Student: Which surface of the target does this antibody Fv cover? The target is the DDE Tnp4 domain-containing protein, from bacteria.
Target sequence: MNVGTVFRWKDFPDPRDGGVKARWFIYLGDSGYLSQVLIAYPCTTTSQINHFQDGGDRRSHDHYLFKKSPKSPFEEDCILDFDEPPHTPRKSSLENNLSIEEKGELDEQTLRMIYNRVCRSRTYSKVILMDIHESFNKAGITGLKKPK
Starting VH and VL: VH: EVQLQESGPSLVKPSQTLSLTCSVTGDSVEEQLWSWIRKFPGNKLEYMGYINEYDYTDYHPSLKSRISITRDTSKNQHYLQLSSVTTEDTATYYCANLNYPYWGEGTLVTVSA VL: DIVLTQSPATLSVTPGDSVSLSCRASQSVGTDLHWYQQKSHESPRLLIKYASKSMSGIPSRFSGSGSGTDFTLSINSVETEDFGMYFCQQREEYPYTFGGGTKLEIK

Co-folded model of the target and the binder:
């Protein structure tokens, strides 16, 4: 799976819903054993957007509304939450799992924006951020500021 | 690598409960979604249902009234119970992971008087 | 339930022949269609996921194509080890279902 791959995980093991809801992700890289992935929440209703608005439980989160477009591998509008705790599934779990479908890749400009937002988030450890930085460099996305 | 092995009786009488055990050995996977699949005479495959690591179950609608899938994580086992069997339940039963391509060797269960 | 219809039921070939196996769904499954091989006395082996994506270690002579309702597994230059049963599976909608299978046998 390449850096910037968008994929859908049908049976994502989320204890909040008992593993029964599909989730969308962007692949940010790996450390060889663990992967780093950014969750994207489909906005099929206003309920997801409301979490990030006044009165919502995530109103202080850095986030990005990704509008549906023919150039995007997302099938619907999605919210990226850069202050959600990092997701680090095993790399092998992404490679052999039939509930995971790759949908396409994001362009370099979008990936640079994502990198900058992830790096300024307080939820990512320096170890995770260095793995993402190295993974982006190996993918040909260079000139990125190293995490502090 | 993950290995699965089915065990249980090979002959069951009509109206009884079919009970099978799946034992999992080798490297564990992050997703513990354990399923049962059966192959009828004539090579028809039927997906029966699964249990996940949060004990959520989902069963084939035609079996829902008589199937139970359970697990014991301390023994690394999961179980199939199918009640009120008939001769039409004669099949080779496989345990498998729902999402990873790991299948047991299969066990033939014959339902006859 | 989504019904998958595989054809032909039996395909008799000489090693070296190229063949195509068909799977047709009763309704669209997008690309959530997967191909298995089952040899005698073995459990099923996954060959192709998501219509066209080969699993690691699968010989390049196996390929898949299609979307929606019509899917094809192609085997270029069949080898003696390829003889056995081939099943398609849909995972678009529960309950997941399998086709009736195609038997690939030596002529």
């Amino acid at each position: 799976m390449n850096v910037g791959t968008v994929f859908r995980w049908k049976d994502f093991p989320d204890p909040r819903d008992g593993g029964v809801k599909a989730r969308w992700f962007i692949y940010l890289g790996d450390s060889g054993y663990l992967s780093q992935v950014l969750i994207a929440y489909p906005c099929t209703t206003t309920s997801q957007i409301n979490h990030f608005q006044d009165g919502g439980d995530r109103r202080s989160h850095d986030h990005y509304l990704f509008k549906k477009s023919p150039k995007s591998p997302f099938e619907e509008d999605c919210i990226l939450d850069f202050d959600e705790p990092p997701h680090t599934p095993r790399k092998s779990s992404l490679e052999n799992n039939l509930s995971i479908e790759e949908k396409g890749e994001l362009d370099e400009q979008t990936l640079r924006m994502i990198y900058n937002r992830v790096c300024r988030s307080r939820t990512y450890s320096k170890v995770i951020l260095m793995d993402i930085h190295e993974s982006f460099n190996k993918a040909g996305i260079t000139g990125l500021k190293k995490p502090k | 690598e993950v290995q699965l092995q089915e065990s249980g009786p090979s002959l069951v009488k009509p109206s009884q409960t079919l009970s099978l055990t799946c034992s999992v050995t080798g490297d564990s996977v992050e997703e513990q979604l354990w399923s049962w699949i059966r192959k009828f005479p004539g090579n028809k495959l039927e997906y029966m249902g699964y249990i996940n690591e949060y004990d959520y179950t989902d069963y084939h609608p035609s079996l829902k009234s008589r199937i139970s899938i359970t697990r014991d994580t301390s023994k690394n086992q999961h179980y199939l119970q199918l009640s009120s069997v008939t001769t039409e339940d004669t099949a080779t039963y496989y345990c498998a992971n729902l999402n990873y391509p790991y299948w047991g060797e299969g066990t033939l269960v014959t339902v006859s008087a | 339930d989504i019904v998958l219809t595989q054809s032909p039921a039996t395909l008799s070939v000489t090693p070296g022949d190229s063949v195509s196996l068909s799977c047709r769904a009763s309704q669209s499954v997008g690309t959530d269609l997967h191909w298995y091989q089952q040899k005698s006395h073995e459990s099923p082996r996954l060959l192709i996921k998501y219509a066209s994506k080969s699993m690691s270690g699968i010989p390049s002579r196996f390929s898949g194509s299609g979307s929606g309702t019509d899917f094809t597994l192609s085997i270029n230059s069949v080898e003696t080890e390829d003889f056995g049963m081939y099943f398609c599976q849909q995972r678009e909608e529960y309950p997941y279902t399998f086709g009736g299978g195609t038997k690939l046998e030596i002529k």

Tutor: It covers a mostly polar patch built from two stretches of the target. One runs from Arg8 to Val20, with Lys10, Asp11, Pro13, Asp14 and two glycines, Gly18 and Gly19. The other runs from Arg90 to Glu101, with Leu98 as a greasy spot among polar neighbours. In the starting model, VH lies over Pro13 to Val20 and reaches Arg90 and Ser93 to Asn97, while VL sits near Lys10, Leu98 and Glu101. Structures and verdicts here are all computed predictions, not laboratory measurements.

Student: Take VH L98Y + VL R91P first. How does that mutant compare with the starting design, our first reference?

Tutor: The modelled interaction gets much weaker, so the reference stays. VH Leu98, in CDR-H3, only grazes target Asp11. VL Arg91, in CDR-L3, packs against target Leu98, and its backbone hydrogen-bonds to Lys10. The mutant has no reliably placed interface, so its new contacts can't be read. Proline's rigid ring may disturb the backbone at VL 91, but the two mutations can't be separated.

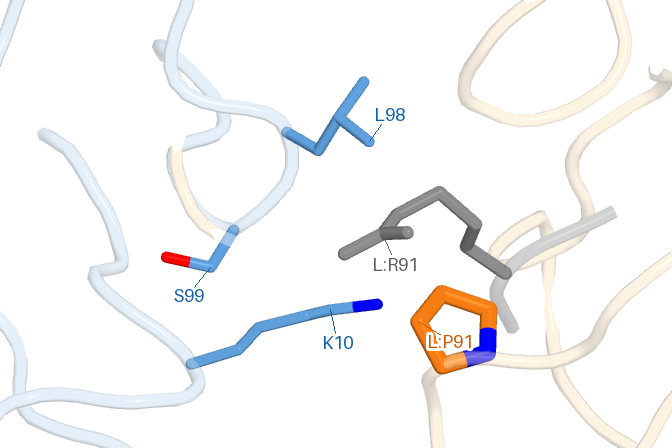
VL R91P beside target residues Lys10, Leu98 and Ser99, with the old side chain in gray, the new one in orange and the target in blue. Dashes in these pictures mark polar contacts in a single prediction; the text goes by what most predictions agree on, which may be fewer bonds.

Student: What about VH P101D, also in CDR-H3?

Tutor: The predicted interaction is essentially unchanged, and the reference stays. VH Pro101 only brushes target Asn96, and Asp101 makes no lasting contact. Elsewhere, VL His34 gains packing on Leu98, while VH Tyr100 loses its packing on Asn96 and VL Lys49 loses a hydrogen bond to the backbone of Glu95. The likely reason for so little effect is that this side chain does little in either form.

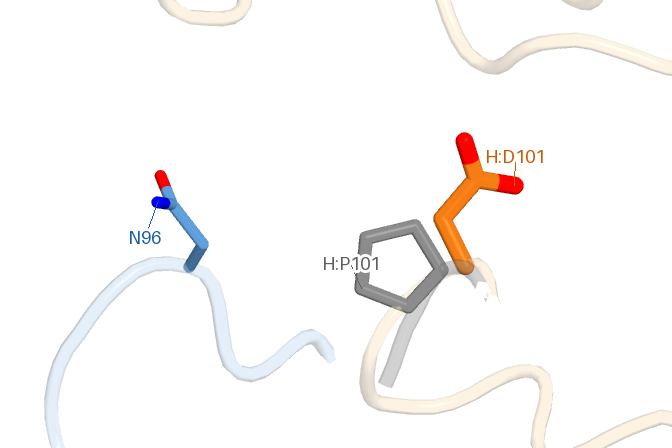
VH P101D beside target residue Asn96.

Student: Now three VL mutations together: H34D + Y50L + Y96W.

Tutor: The modelled interaction becomes much weaker, and the mutant is dropped. In the reference, VL Tyr50 packs on Leu98, Ile100 and Glu101 and hydrogen-bonds to the backbone of Leu98. VL His34 and VL Tyr96 touch the target only lightly. The mutant's placement is too uncertain to show what replaces these contacts. Leucine can't make a side-chain hydrogen bond, so Y50L is a plausible contributor, though not a proven one.

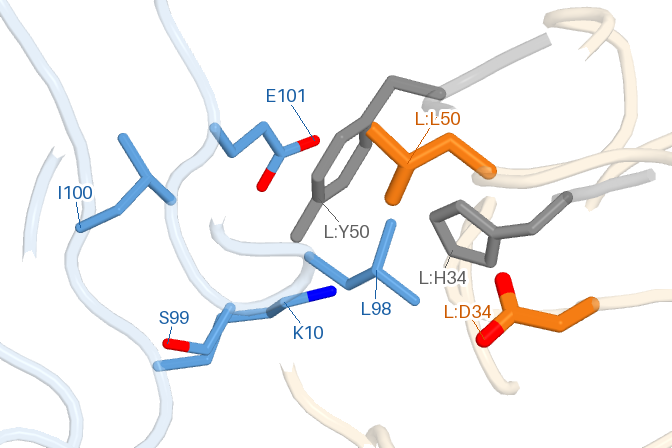
VL H34D and VL Y50L beside target residues Lys10, Leu98, Ser99, Ile100 and Glu101.

Student: And VH Y100L + VH P101A + VL R91A?

Tutor: Again the prediction is a much weaker interaction, and the reference holds. VH Tyr100 packs on Ser93, Asn96 and Asn97 and hydrogen-bonds to Ser93 and Asn97. VH Pro101 is marginal, and VL Arg91 has the Lys10 and Leu98 contacts described earlier. No dependable interface is modelled for the mutant. Replacing a polar aromatic residue with leucine in this polar pocket may hurt, but three mutations share the result.

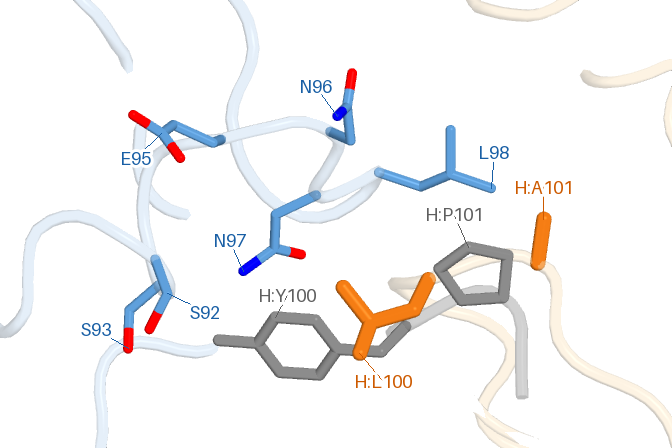
VH Y100L and VH P101A beside target residues Ser92, Ser93, Glu95, Asn96, Asn97 and Leu98.

Student: Next is VH N52K, in CDR-H2.

Tutor: No real change in the modelled interaction, so the reference stays. VH Asn52 hydrogen-bonds to the backbone of Gly18; Lys52 gives that up and just reaches Val20. VH Glu31 also loses its hydrogen bond to Asn97, and VL Lys49 its bond to Glu95. In exchange, VL Lys53 bonds to the backbone of Glu102 and VL Met55 packs on Asn96. Gains and losses may simply offset each other.

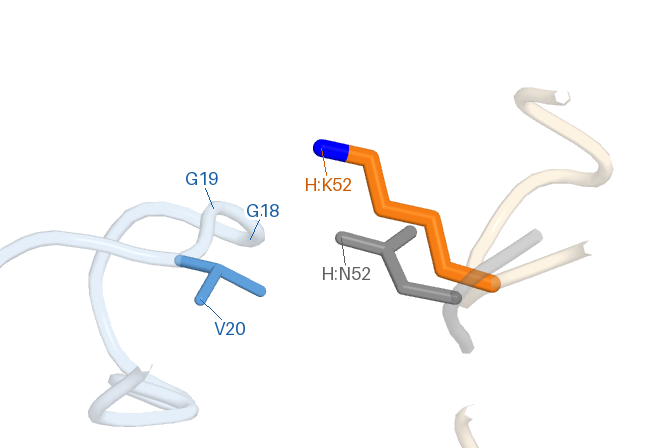
VH N52K beside target residues Gly18, Gly19 and Val20.

Student: Position VH 100 comes up again in VH Y100K + VL Y96R. What happens?

Tutor: The modelled interaction gets stronger, and this mutant becomes the reference. VH Lys100 keeps only slight contact with Ser92, Glu95 and Asn96, far less than the tyrosine had. VL Arg96, however, forms a salt bridge with Asp11, where VL Tyr96 had only grazed it. The whole pose shifts as well: VH Glu31 now pairs with Arg90, and VH Glu53 packs on Pro13. The new pairings of opposite charges may outweigh the lost tyrosine contacts, but the gain belongs to the pair of mutations.

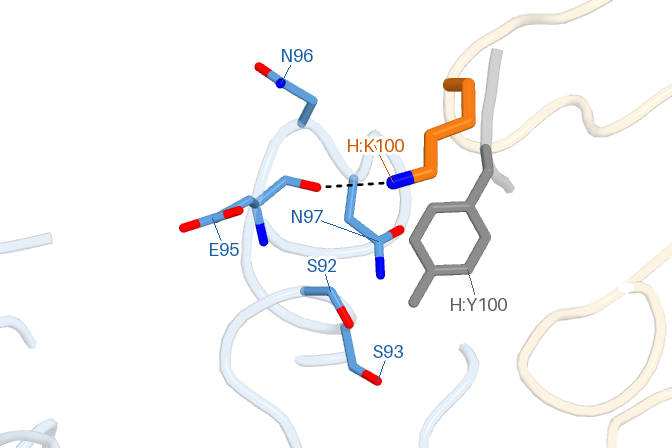
VH Y100K beside target residues Ser92, Ser93, Glu95, Asn96 and Asn97.

Student: From that new reference, VL R91K swaps one positive side chain for another. Does it matter?

Tutor: Yes, the predicted interaction gets weaker, and the reference stays. Both VL Arg91 and VL Lys91 pack on Leu98, and no other contact changes. The listed contacts therefore don't explain the drop.

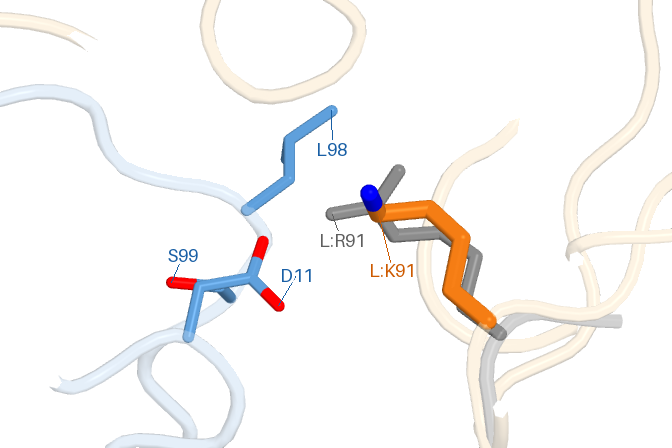
VL R91K beside target residues Asp11, Leu98 and Ser99.

Student: Then VH E31W + VH N52H + VL E93S.

Tutor: This mutant is predicted to interact more strongly and takes over as the reference. VH Trp31 still packs on Arg90 but gives up the salt bridge. VH His52 trades the Gly18 bond for one to the backbone of Asp11, and packs on Pro13 and Val20. VL position 93 makes no lasting contact before or after. VH Tyr56 also gains packing on Pro13 and Asp14 and a hydrogen bond to the backbone of Asp14, while VL Thr31 loses its bond to Glu101. The broader contact around Pro13 is a likely reason, though the mutations weren't tested apart.

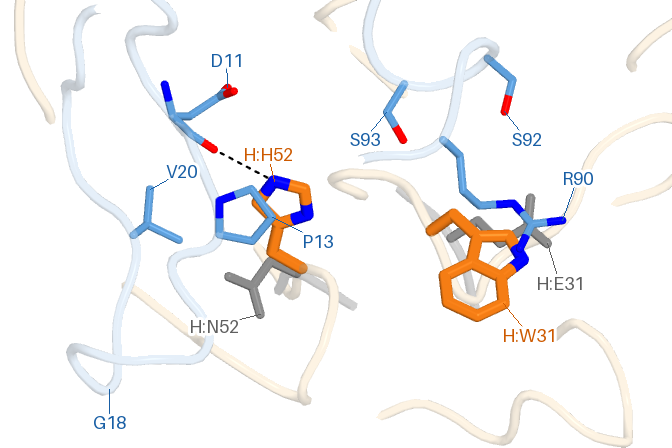
VH E31W and VH N52H beside target residues Asp11, Pro13, Gly18, Val20, Arg90, Ser92 and Ser93.

Student: If VH Tyr56 is now so engaged, what does VH Y56W + VL D32L do?

Tutor: The modelled interaction gets much weaker, and the reference is kept. VH Tyr56 packs along Pro13, Asp14 and Gly18 to Val20, besides its bond to the backbone of Asp14. VL Asp32, in CDR-L1, forms a salt bridge with Lys10. The mutant's interface isn't modelled with confidence. Leucine has no charge to pair with Lys10, which may account for part of the loss; the share due to tryptophan is unknown.

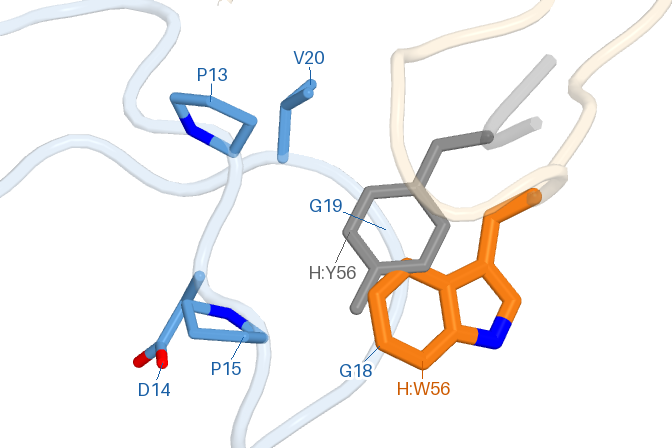
VH Y56W beside target residues Pro13, Asp14, Pro15, Gly18, Gly19 and Val20.

Student: And a smaller residue there, in VH W31Y + VH Y56N + VL R91V?

Tutor: Weaker in the model, though not drastically, so the reference stays. VH Asn56 keeps only Gly18 and Gly19, losing Pro13, Asp14 and Val20. VH Tyr31 still packs on Arg90 and adds a hydrogen bond to it. VL Val91 swaps packing on Leu98 for a light touch on Lys10, and VH Asn99 loses its contacts with Asn97. Asparagine's smaller, non-aromatic side chain probably covers less of the surface, but the result belongs to all three mutations.

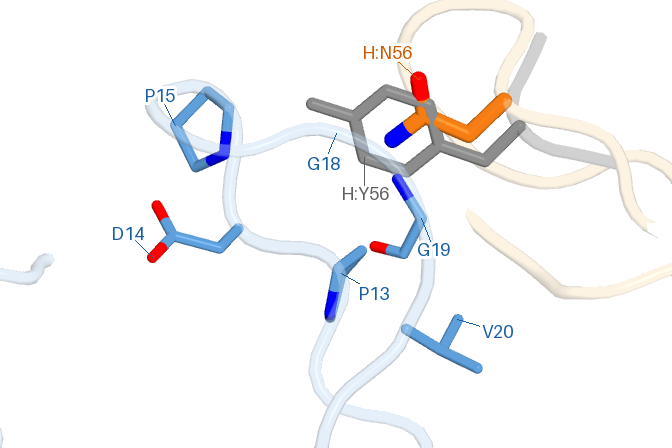
VH Y56N beside target residues Pro13, Asp14, Pro15, Gly18, Gly19 and Val20.

Student: Both chains have a Tyr50. What about VH Y50H + VL Y50L + VL E92F?

Tutor: The predicted interaction is much weaker, and the mutant isn't carried forward. VL Leu50 loses both the packing on Leu98 and the hydrogen bond to its backbone. VH His50 only skims Val20, where VH Tyr50 packed on it. VL Glu92 had been lightly touching Arg8 and Lys10, and VL Phe92 makes no steady contact. VH Ser28 gains contacts with Arg90, but that doesn't rescue the mutant. Losing the polar, aromatic tyrosine from VL fits the result, without being isolated as its cause.

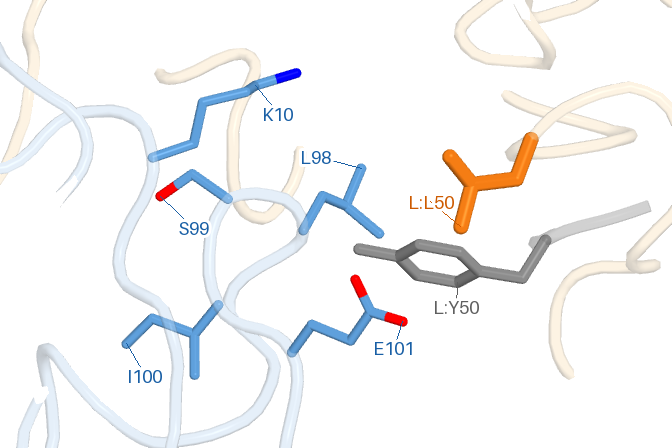
VL Y50L beside target residues Lys10, Leu98, Ser99, Ile100 and Glu101.

Student: Now a lone mutation, VL R91G.

Tutor: The modelled interaction gets stronger, and this mutant becomes the reference. Oddly, the contacts shrink: VL Gly91 barely meets Lys10 and no longer packs on Leu98. VL Arg96 loses its salt bridge with Asp11, and VH Asn99 its hydrogen bond to Asn97. The contacts don't explain the improvement, but since the mutation stands alone, the credit is its own.

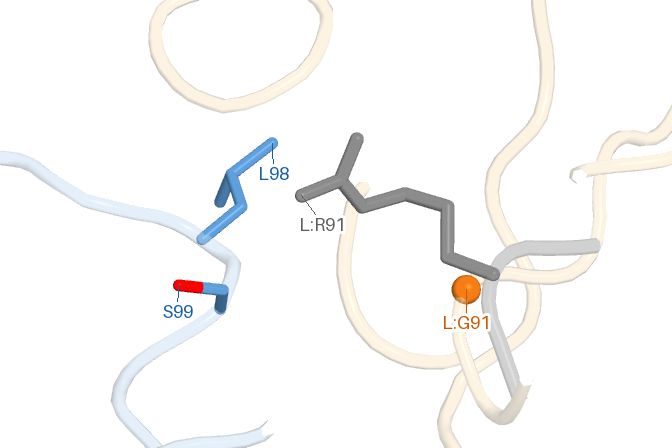
VL R91G beside target residues Leu98 and Ser99.

Student: Could a larger CDR-H2 residue help, as in VH E53W + VH Y54V + VL Y94H?

Tutor: The prediction is a much weaker interaction, so the reference stays. VH Trp53 does add contacts with Trp9 and Ser93 to the one with Pro13. But VH Val54 loses Pro15, and VL His94 keeps its hydrogen bond to Asp11 without the packing. VH Tyr56 also loses its contacts with Pro13 and Asp14. VL Arg96 regains its salt bridge with Asp11, yet the verdict is still poor. Valine's smaller, non-aromatic side chain may cover the prolines less well, though the three mutations can't be untangled.

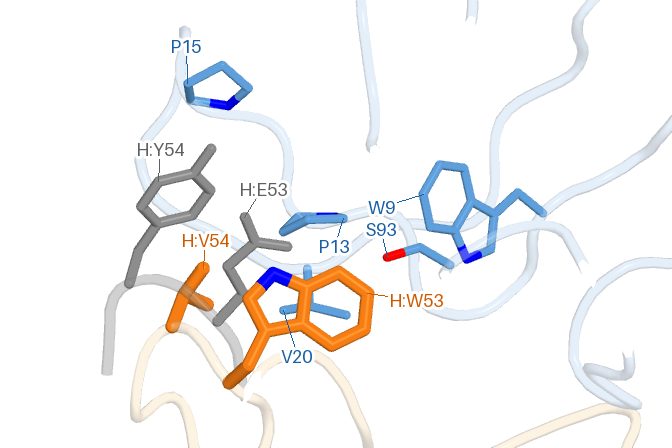
VH E53W and VH Y54V beside target residues Trp9, Pro13, Pro15, Val20 and Ser93.

Student: What about VL E92K on its own?

Tutor: The modelled interaction gets much weaker, and the reference is unchanged. VL Glu92 forms a salt bridge with Arg8, whereas VL Lys92 has no steady contact. A positive charge facing another positive charge is the likely problem. VH Glu30 gains a salt bridge with Arg90, but VH Lys100 loses its hydrogen bond to the backbone of Asn96, and VL Tyr50 its packing on Glu101.

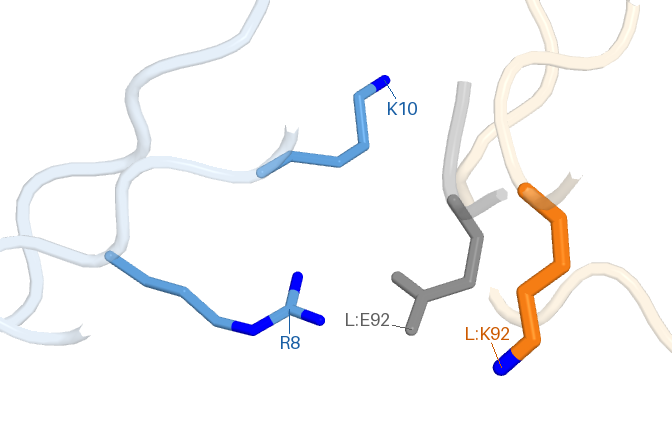
VL E92K beside target residues Arg8 and Lys10.

Student: So which design comes out on top?

Tutor: The VL R91G mutant, which also carries VH E31W, N52H and Y100K and VL E93S and Y96R. Its modelled interaction is much stronger than that of the starting design, and its interface is predicted with confidence. Whether it really binds is unknown.
Best design, VH and VL: VH: EVQLQESGPSLVKPSQTLSLTCSVTGDSVEWQLWSWIRKFPGNKLEYMGYIHEYDYTDYHPSLKSRISITRDTSKNQHYLQLSSVTTEDTATYYCANLNKPYWGEGTLVTVSA VL: DIVLTQSPATLSVTPGDSVSLSCRASQSVGTDLHWYQQKSHESPRLLIKYASKSMSGIPSRFSGSGSGTDFTLSINSVETEDFGMYFCQQGESYPRTFGGGTKLEIK

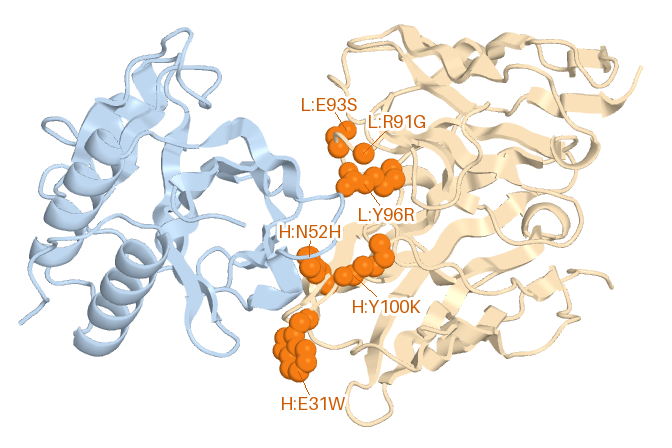
The whole final complex, with the target in pale blue, the binder in pale orange and the side chains that differ from the start as orange spheres.

Student: What does this target want from a binder, then?

Tutor: Over Pro13 to Val20, the predictions favor a broad aromatic and polar surface from VH: Tyr54, Tyr56 and His52. Both replacements tried at VH 56, tryptophan and asparagine, came in weaker mutants, though always with other mutations. Near Arg90, an aromatic residue at VH 31 can pack well.

On the VL side, the basic residues Arg8 and Lys10 favor acidic partners. Glu92 has the clearest support, because lysine there fails by itself; Asp32 plays a similar part, with its evidence shared. Tyr50 suits Leu98 by combining packing with a hydrogen bond, and leucine appears there only in much weaker mutants.

At VL 91, glycine is favored over arginine, and lysine does worse than arginine, for reasons the contacts don't reveal. VH 100 accepts lysine alongside VL Arg96, so its original tyrosine isn't essential, and VH 101 seems to matter little. Above all, avoid putting positive charge against Arg8, trading away the VH tyrosines over the prolines, or judging a mutation by its number of contacts alone.